The target is a response regulator from Hyphomicrobiales.

Target sequence: MRTIDMSALSVLVADPNPYMVKIIRAMLRGYGITTIHEATDGAVALEAFKIHNVDIAIVDYALTTLNGIELTELLRGDEGSAHRYVPIIMLSAYTEKKRVVTARDAGITEFLRKPLCARDLYMRLLEVIENPRPFVQSAKYFGPDRRRQPDSNYADIERRAENTDDGFDSIHA

Starting nanobody binder, numbered sequentially: QVQLVESGGGLVQAGGSLRLSCAASGSISIFKKMGWYRQAPGKQRELVAAILRLGVTVYADSVKGRFTLSRDNAKNTVYLQMNSLKPEDTAVYYCNVKLNEDYWGQGTQVTVSS

Computed backbone of the complex, before any changes:
């Protein structure tokens, strides 16, 4: 048996429904996470990245001002910022294939369907922590590797980047 | 081709303390996991403690509250502070790091006498 201590994490929760923000906060505090930043619209969420260290972001698809897709695209496109690598777990009540593909193409890390249960959110956080995907760059994409890859294939990704001319600049895990 | 150098093992009486060190070649900030496993005679190797990404830590329940994992990035070194040692903690302790693959130290013996 093992005990996982998540108390060092800094998490952003961005959801237009303030009751959903409270529910997610309670789940995170149940996991031992004490540094939690909250936003009810995309502009406030974006500002949180400028003010705070954010280790993981939990972002609703349908944020106001900047929706979850737009927020993700801004973060992934912010060259020179460490926040461009932040893990993003996107939440949505709607999980149709086109919506999931759109989110994945914007550069999210994980997609999670509402309604949430505490166990599912915990397991998704643990997946992000234990099995991080390396980041890839091409002419049209910057974000977590969308292809199925072994956990330890960082060297293989660098070798592919050296062998292609399609805009791979760097790979970050 | 990560080299790991372990030190700090030895013989100690029950209730005593030891501090294990593991120095890694290269920067430890790039590793997905760093920590310690142990193996007692006739038993399987088990996780003792590890540091994961984003500062998340894991401890075996048998050592939680008695052992503390830490690291010094400037020295590329991971430490395991072992307090309130019990005879059941007697084992060979192995440093482990994960980059693309797992890398292991040679092991250091810890013996806790009654």
């Amino acid at each position: 048996m093992r005990t996982i201590d998540m108390s060092a994490l800094s998490v952003l929760v961005a959801d237009p429904n303030p009751y959903m923000v409270k529910i997610i906060r309670a789940m995170l505090r149940g996991y031992g996470i004490t540094t939690i930043h909250e936003a009810t619209d995309g502009a406030v969420a974006l500002e949180a990245f400028k003010i705070h260290n954010v280790d993981i972001a939990i972002v609703d698809y349908a944020l106001t001002t900047l929706n979850g897709i737009e927020l993700t695209e801004l973060l992934r496109g912010d060259e020179g910022s460490a926040h461009r690598y932040v893990p993003i777990i996107m939440l949505s009540a709607y999980t149709e294939k086109k919506r999931v593909v759109t989110a994945r193409d914007a550069g999210i890390t994980e997609f999670l369907r509402k309604p949430l249960c505490a166990r599912d959110l915990y397991m998704r956080l643990l997946e992000v922590i234990e099995n991080p995907r390396p980041f890839v760059q091409s002419a049209k994409y910057f974000g977590p590797d969308r292809r199925r890859q072994p956990d330890s294939n960082y060297a293989d990704i660098e070798r592919r980047a050296e062998n292609t001319d399609d805009g791979f600049d760097s790979i970050h895990a | 081709q990560v080299q790991l150098v372990e030190s700090g093992g030895g013989l100690v009486q029950a209730g005593g303390s030891l501090r294990l060190s593991c120095a890694a070649s290269g920067s430890i900030s790039i590793f997905k996991k760093m920590g310690w496993y142990r193996q007692a005679p006739g038993k399987q190797r088990e996780l003792v403690a590890a540091i994961l990404r984003l500062g998340v830590t894991v401890y075996a329940d048998s050592v939680k509250g008695r052992f503390t994992l830490s690291r010094d990035n400037a020295k590329n070194t991971v430490y395991l502070q072992m307090n309130s040692l019990k005879p059941e903690d007697t084992a060979v302790y192995y440093c482990n790091v994960k980059l693309n693959e797992d890398y292991w130290g040679q092991g250091t013996q810890v013996t806790v006498s009654s």

All complexes here are modeled, and all binding outcomes are predicted from them rather than measured.

## Design 1

Is binding predicted to be tighter or looser after V58E?

Prediction: Looser. In the binder's CDR2, V58 rests against target R2 and I4. Glutamate keeps both contacts and adds a salt bridge to R2, but it lies near the negative target E130, while binder K33 now sits near the positive R2. The new bridge is evidently not enough, and the starting design remains the incumbent.

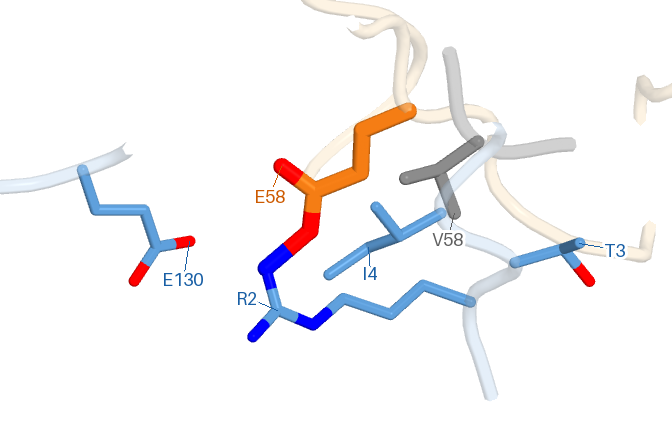
V58E beside target R2, T3, I4 and E130, with the old side chain gray, the new one orange and target residues blue. Only one of the repeated predictions is pictured each time, with dashes for its possible hydrogen bonds; only those that persist from model to model count as bonds in the text.

## Design 2

Does Y59G enhance modeled binding to the target?

Prediction: No, it greatly reduces binding. Y59 in CDR2 shares a backbone hydrogen bond with target T3, and the glycine variant cannot be placed reliably. Glycine can make the same bond in principle, so the tyrosine side chain may help hold this stretch in shape.

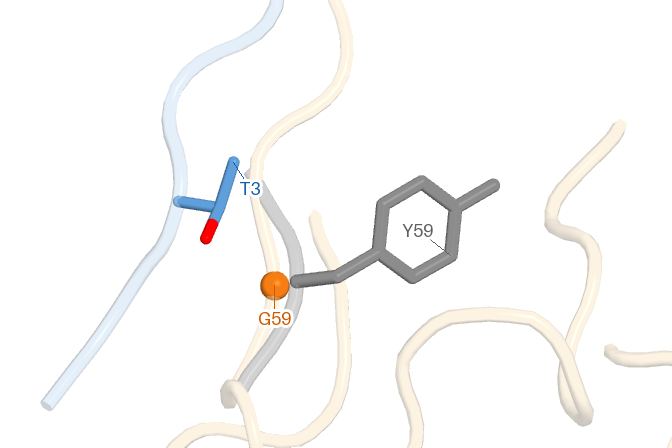
Y59G laid onto the earlier pose, beside target T3.

## Design 3

Is R53I an upgrade over the incumbent for predicted binding?

Prediction: No, it is a large downgrade. R53 in CDR2 lies against target P132, whereas isoleucine leaves the binder without a dependable pose. A shorter side chain that branches next to the backbone may fit poorly here.

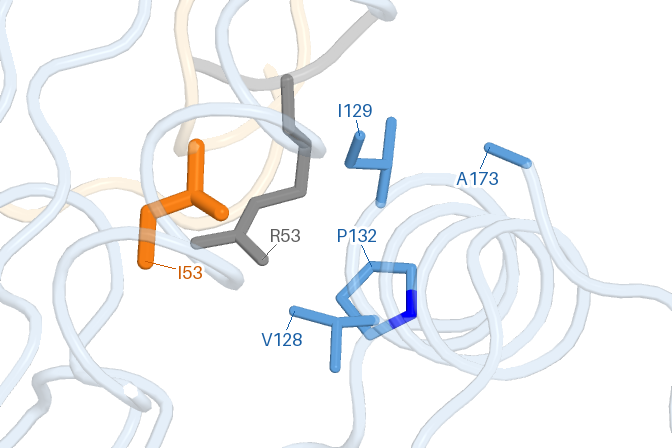
R53I with target V128, I129, P132 and A173.

## Design 4

Does computed binding rise after R53M?

Prediction: No, it stays about flat. Methionine touches target P132 as arginine does. Together with the isoleucine result, this suggests that a long, flexible side chain matters more than positive charge. The incumbent keeps R53.

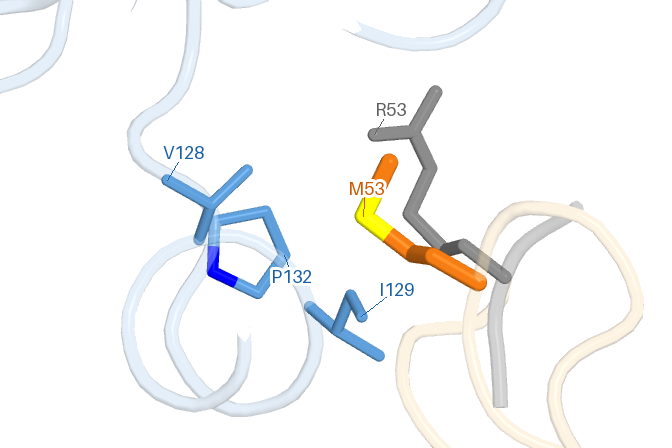
R53M near target V128, I129 and P132, with the old binder laid onto the new pose.

## Design 5

Could you tell me whether L54V + Y59D improves predicted affinity?

Prediction: No, affinity drops sharply. In the incumbent's CDR2, L54 nestles against target L9, D55 and I56, and Y59 pairs with the backbone of target T3. The variant yields no trustworthy complex. It both shortens a hydrophobic side chain and replaces a ring with a charge, and this design cannot separate the two effects.

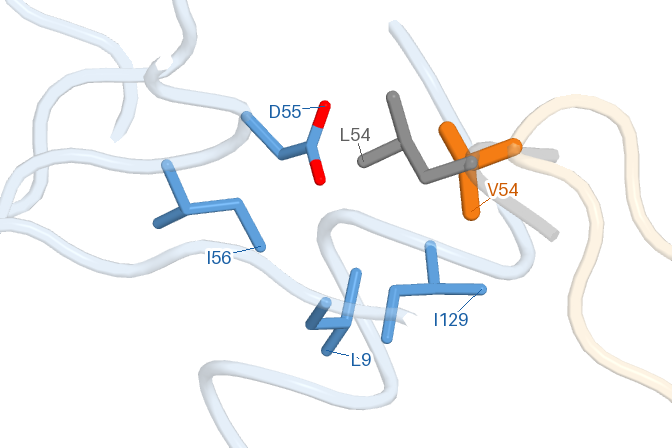
L54V laid onto the earlier pose, among target L9, D55, I56 and I129.

## Design 6

Should we expect tighter or looser binding after L52F?

Prediction: Tighter. L52 in CDR2 contacts target I129 alone, while phenylalanine reaches both I129 and E130. The broader ring probably covers more of this helical patch, and the gain comes even though binder R53 loses its contact with target P132. The L52F design becomes the incumbent.

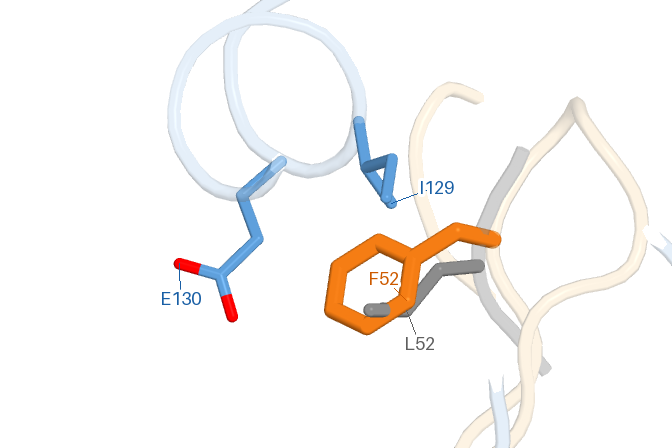
L52F beside target I129 and E130.

## Design 7

With F52 in place, does V58E enhance predicted binding?

Prediction: No, it reduces binding. Glutamate again retains valine's contacts with target R2 and I4 and forms a salt bridge to R2. Binder L47 gains contact with target R2, and binder R53 regains target P132. However, binder K33 comes near the like charge of target R2, and binder D61 loses both its packing against R2 and a hydrogen bond to the backbone of target T3. Rearrangement around R2 may cost more than the bridge returns, so V58 stays.

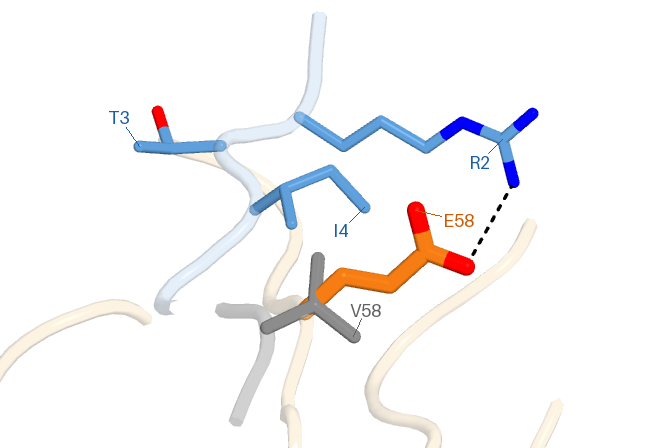
V58E with target R2, T3 and I4.

## Design 8

Is F52Y + T57I an upgrade over the incumbent for modeled binding?

Prediction: No, it is a sideways move. Tyrosine covers target I129 and E130 as phenylalanine does, and I57 in CDR2 preserves threonine's backbone hydrogen bond with target D5. Binder R53 also regains target P132. Both substitutions appear tolerated, though opposing effects could cancel. The incumbent is unchanged.

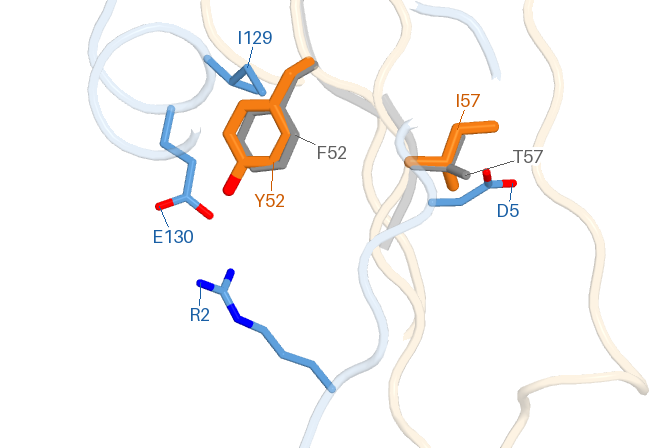
F52Y + T57I with target R2, D5, I129 and E130.

## Design 9

Does predicted binding rise after V56N + Y59S?

Prediction: No, it falls steeply. V56 in CDR2 sits against the hydrophobic target residues M6, L9 and I129, and binder Y59 bonds to the backbone of target T3. The variant has no reliable placement. A polar amide plausibly suits that oily patch poorly, but losing the tyrosine could also account for the result.

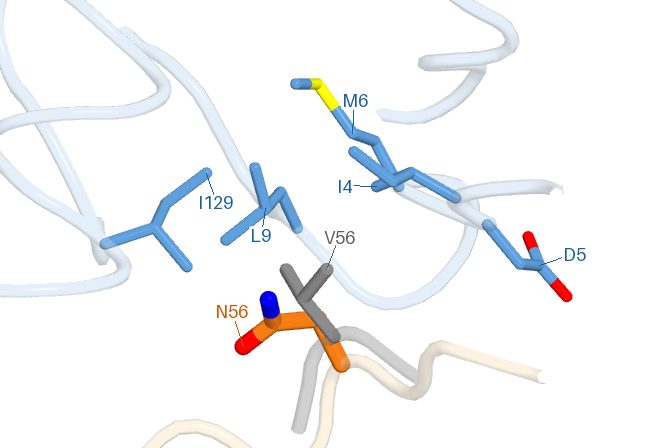
V56N laid onto the earlier pose, near target M6, L9 and I129.

## Design 10

Would you expect F52P + G55K to improve affinity for the target?

Prediction: No, affinity drops greatly. In the incumbent, F52 covers target I129 and E130, and G55 in CDR2 only grazes target A8. No convincing pose emerges for the variant. Proline removes the aromatic ring and constrains the backbone, while lysine adds bulk and charge where glycine may permit a tight turn. Either could disrupt the loop.

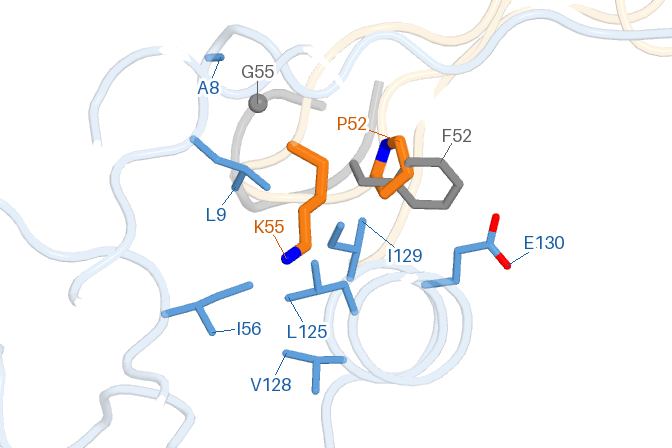
F52P + G55K laid onto the earlier pose, near target A8, L9, I129 and E130.

## Design 11

Is modeled binding tighter or looser after L54V alone?

Prediction: Much looser. The incumbent's L54 presses against target L9 and I56, and with valine the binder's position becomes uncertain. Valine is also hydrophobic, so leucine's reach and shape seem to be what matter. This substitution could be enough to explain design 5, although that does not clear Y59D.

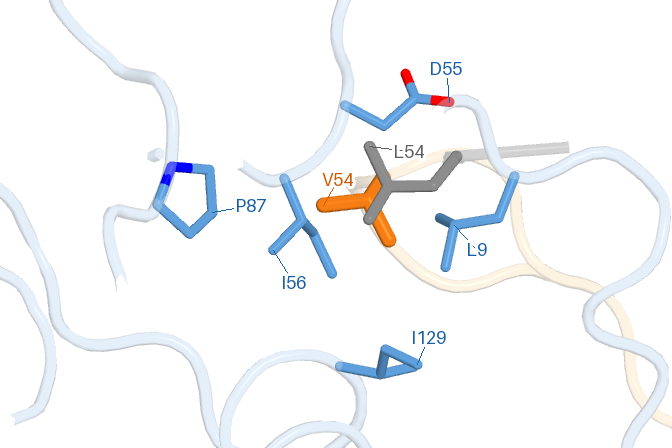
L54V with target L9, D55, I56, P87 and I129.

## Design 12

Does T57I + V58E enhance computed binding to the target?

Prediction: Yes, it enhances binding. Binder I57 keeps the backbone bond with target D5. Binder E58 still touches target R2 and adds the salt bridge, but gives up valine's contact with target I4 and lies near target E130. Binder R53 returns to target P132.

This design differs from design 7 only by T57I, so isoleucine helps when E58 is present. The contacts do not clearly show why, though isoleucine favors extended backbones and might steady this segment. Both substitutions join F52 in the new incumbent.

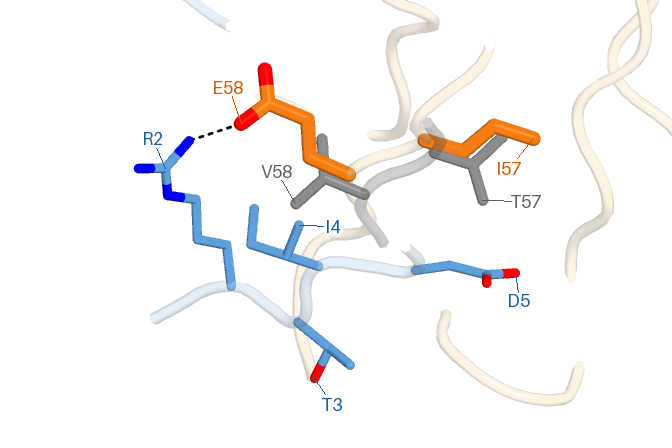
T57I + V58E beside target R2, T3, I4 and D5.

## Design 13

Is K32M + I57H a predicted upgrade over the incumbent?

Prediction: No, it is a severe downgrade. K32 in CDR1 leans on target P132, and binder I57 pairs with the backbone of target D5. The variant cannot be positioned with confidence. Histidine may support that pairing less well, or the lysine may be needed, but neither is tested separately.

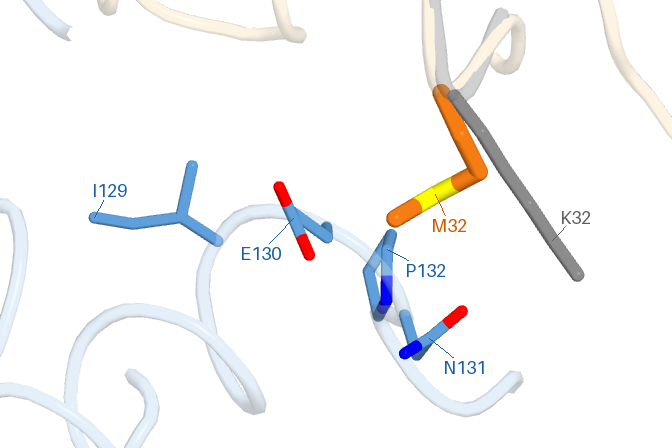
K32M laid onto the earlier pose, near target I129, E130, N131 and P132.

## Design 14

Does modeled binding rise after L54K?

Prediction: No, it falls a long way. Where leucine contacts target L9 and I56, lysine keeps L9, loses I56 and reaches target D55 and P87, hydrogen bonding to the D55 backbone. The binder shifts, its E58 gaining target I4 and its R53 losing target P132. The new hydrogen bond apparently cannot replace leucine's hydrophobic fit, and L54 stays.

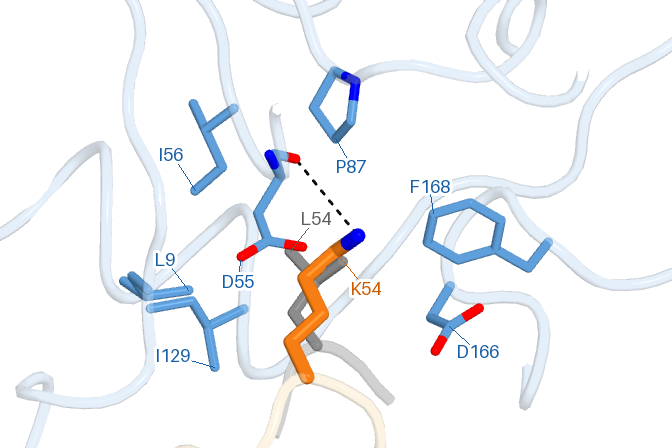
L54K among target L9, D55, I56 and P87.

## Design 15

Can you say whether I30Y + G55Y improves predicted affinity?

Prediction: No, affinity drops heavily. I30 in CDR1 just brushes target A173, as binder G55 does target A8. With two tyrosines, no credible complex is found. The rings may crowd the interface or distort the loops, and the loss cannot be assigned to either one.

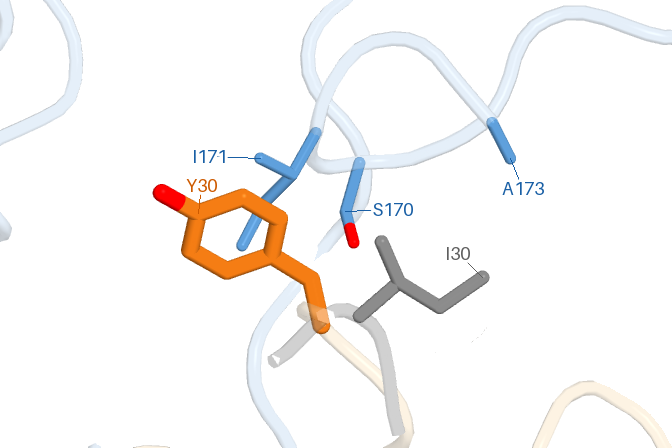
I30Y laid onto the earlier pose, near target S170, I171 and A173.

## What the target wants

The best design is L52F + T57I + V58E. It is predicted to bind far better than the start, and its interface is modeled with confidence.

Final sequence: QVQLVESGGGLVQAGGSLRLSCAASGSISIFKKMGWYRQAPGKQRELVAAIFRLGVIEYADSVKGRFTLSRDNAKNTVYLQMNSLKPEDTAVYYCNVKLNEDYWGQGTQVTVSS

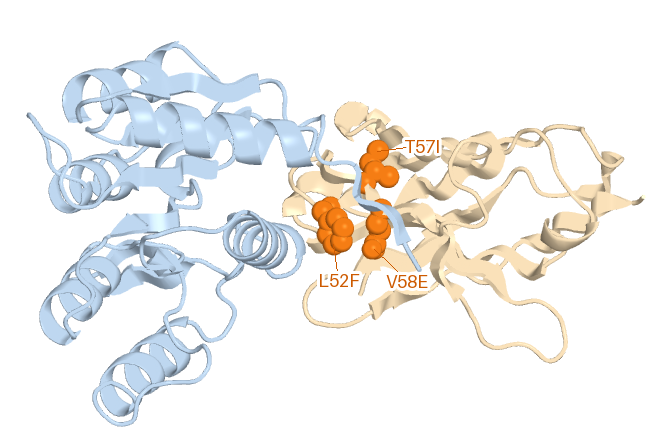
The whole final complex, with the target pale blue, the binder pale orange and the side chains of L52F + T57I + V58E as orange spheres.

The predictions favor an interface carried mainly by CDR2. One part is hydrophobic: an aromatic ring at binder position 52 against target I129 and E130, leucine at 54 against target L9 and I56, and probably a nonpolar residue such as valine at 56 against target M6, L9 and I129. Beside it, binder K32 and R53 meet target P132, and position 53 accepts a long, flexible side chain with or without charge.

The other part follows the target's N-terminus, where binder positions 57, 59 and 61 pair backbone to backbone with target D5, T3 and M1, and framework K64 rests on T3. Here the predictions favor keeping binder Y59, and they reward the salt bridge from binder E58 to target R2 only alongside I57.

They disfavor valine or lysine at binder position 54, isoleucine at 53 and glycine at 59. Proline at 52, asparagine at 56, histidine at 57 and large residues at 55 also look risky, though each appears only together with another substitution.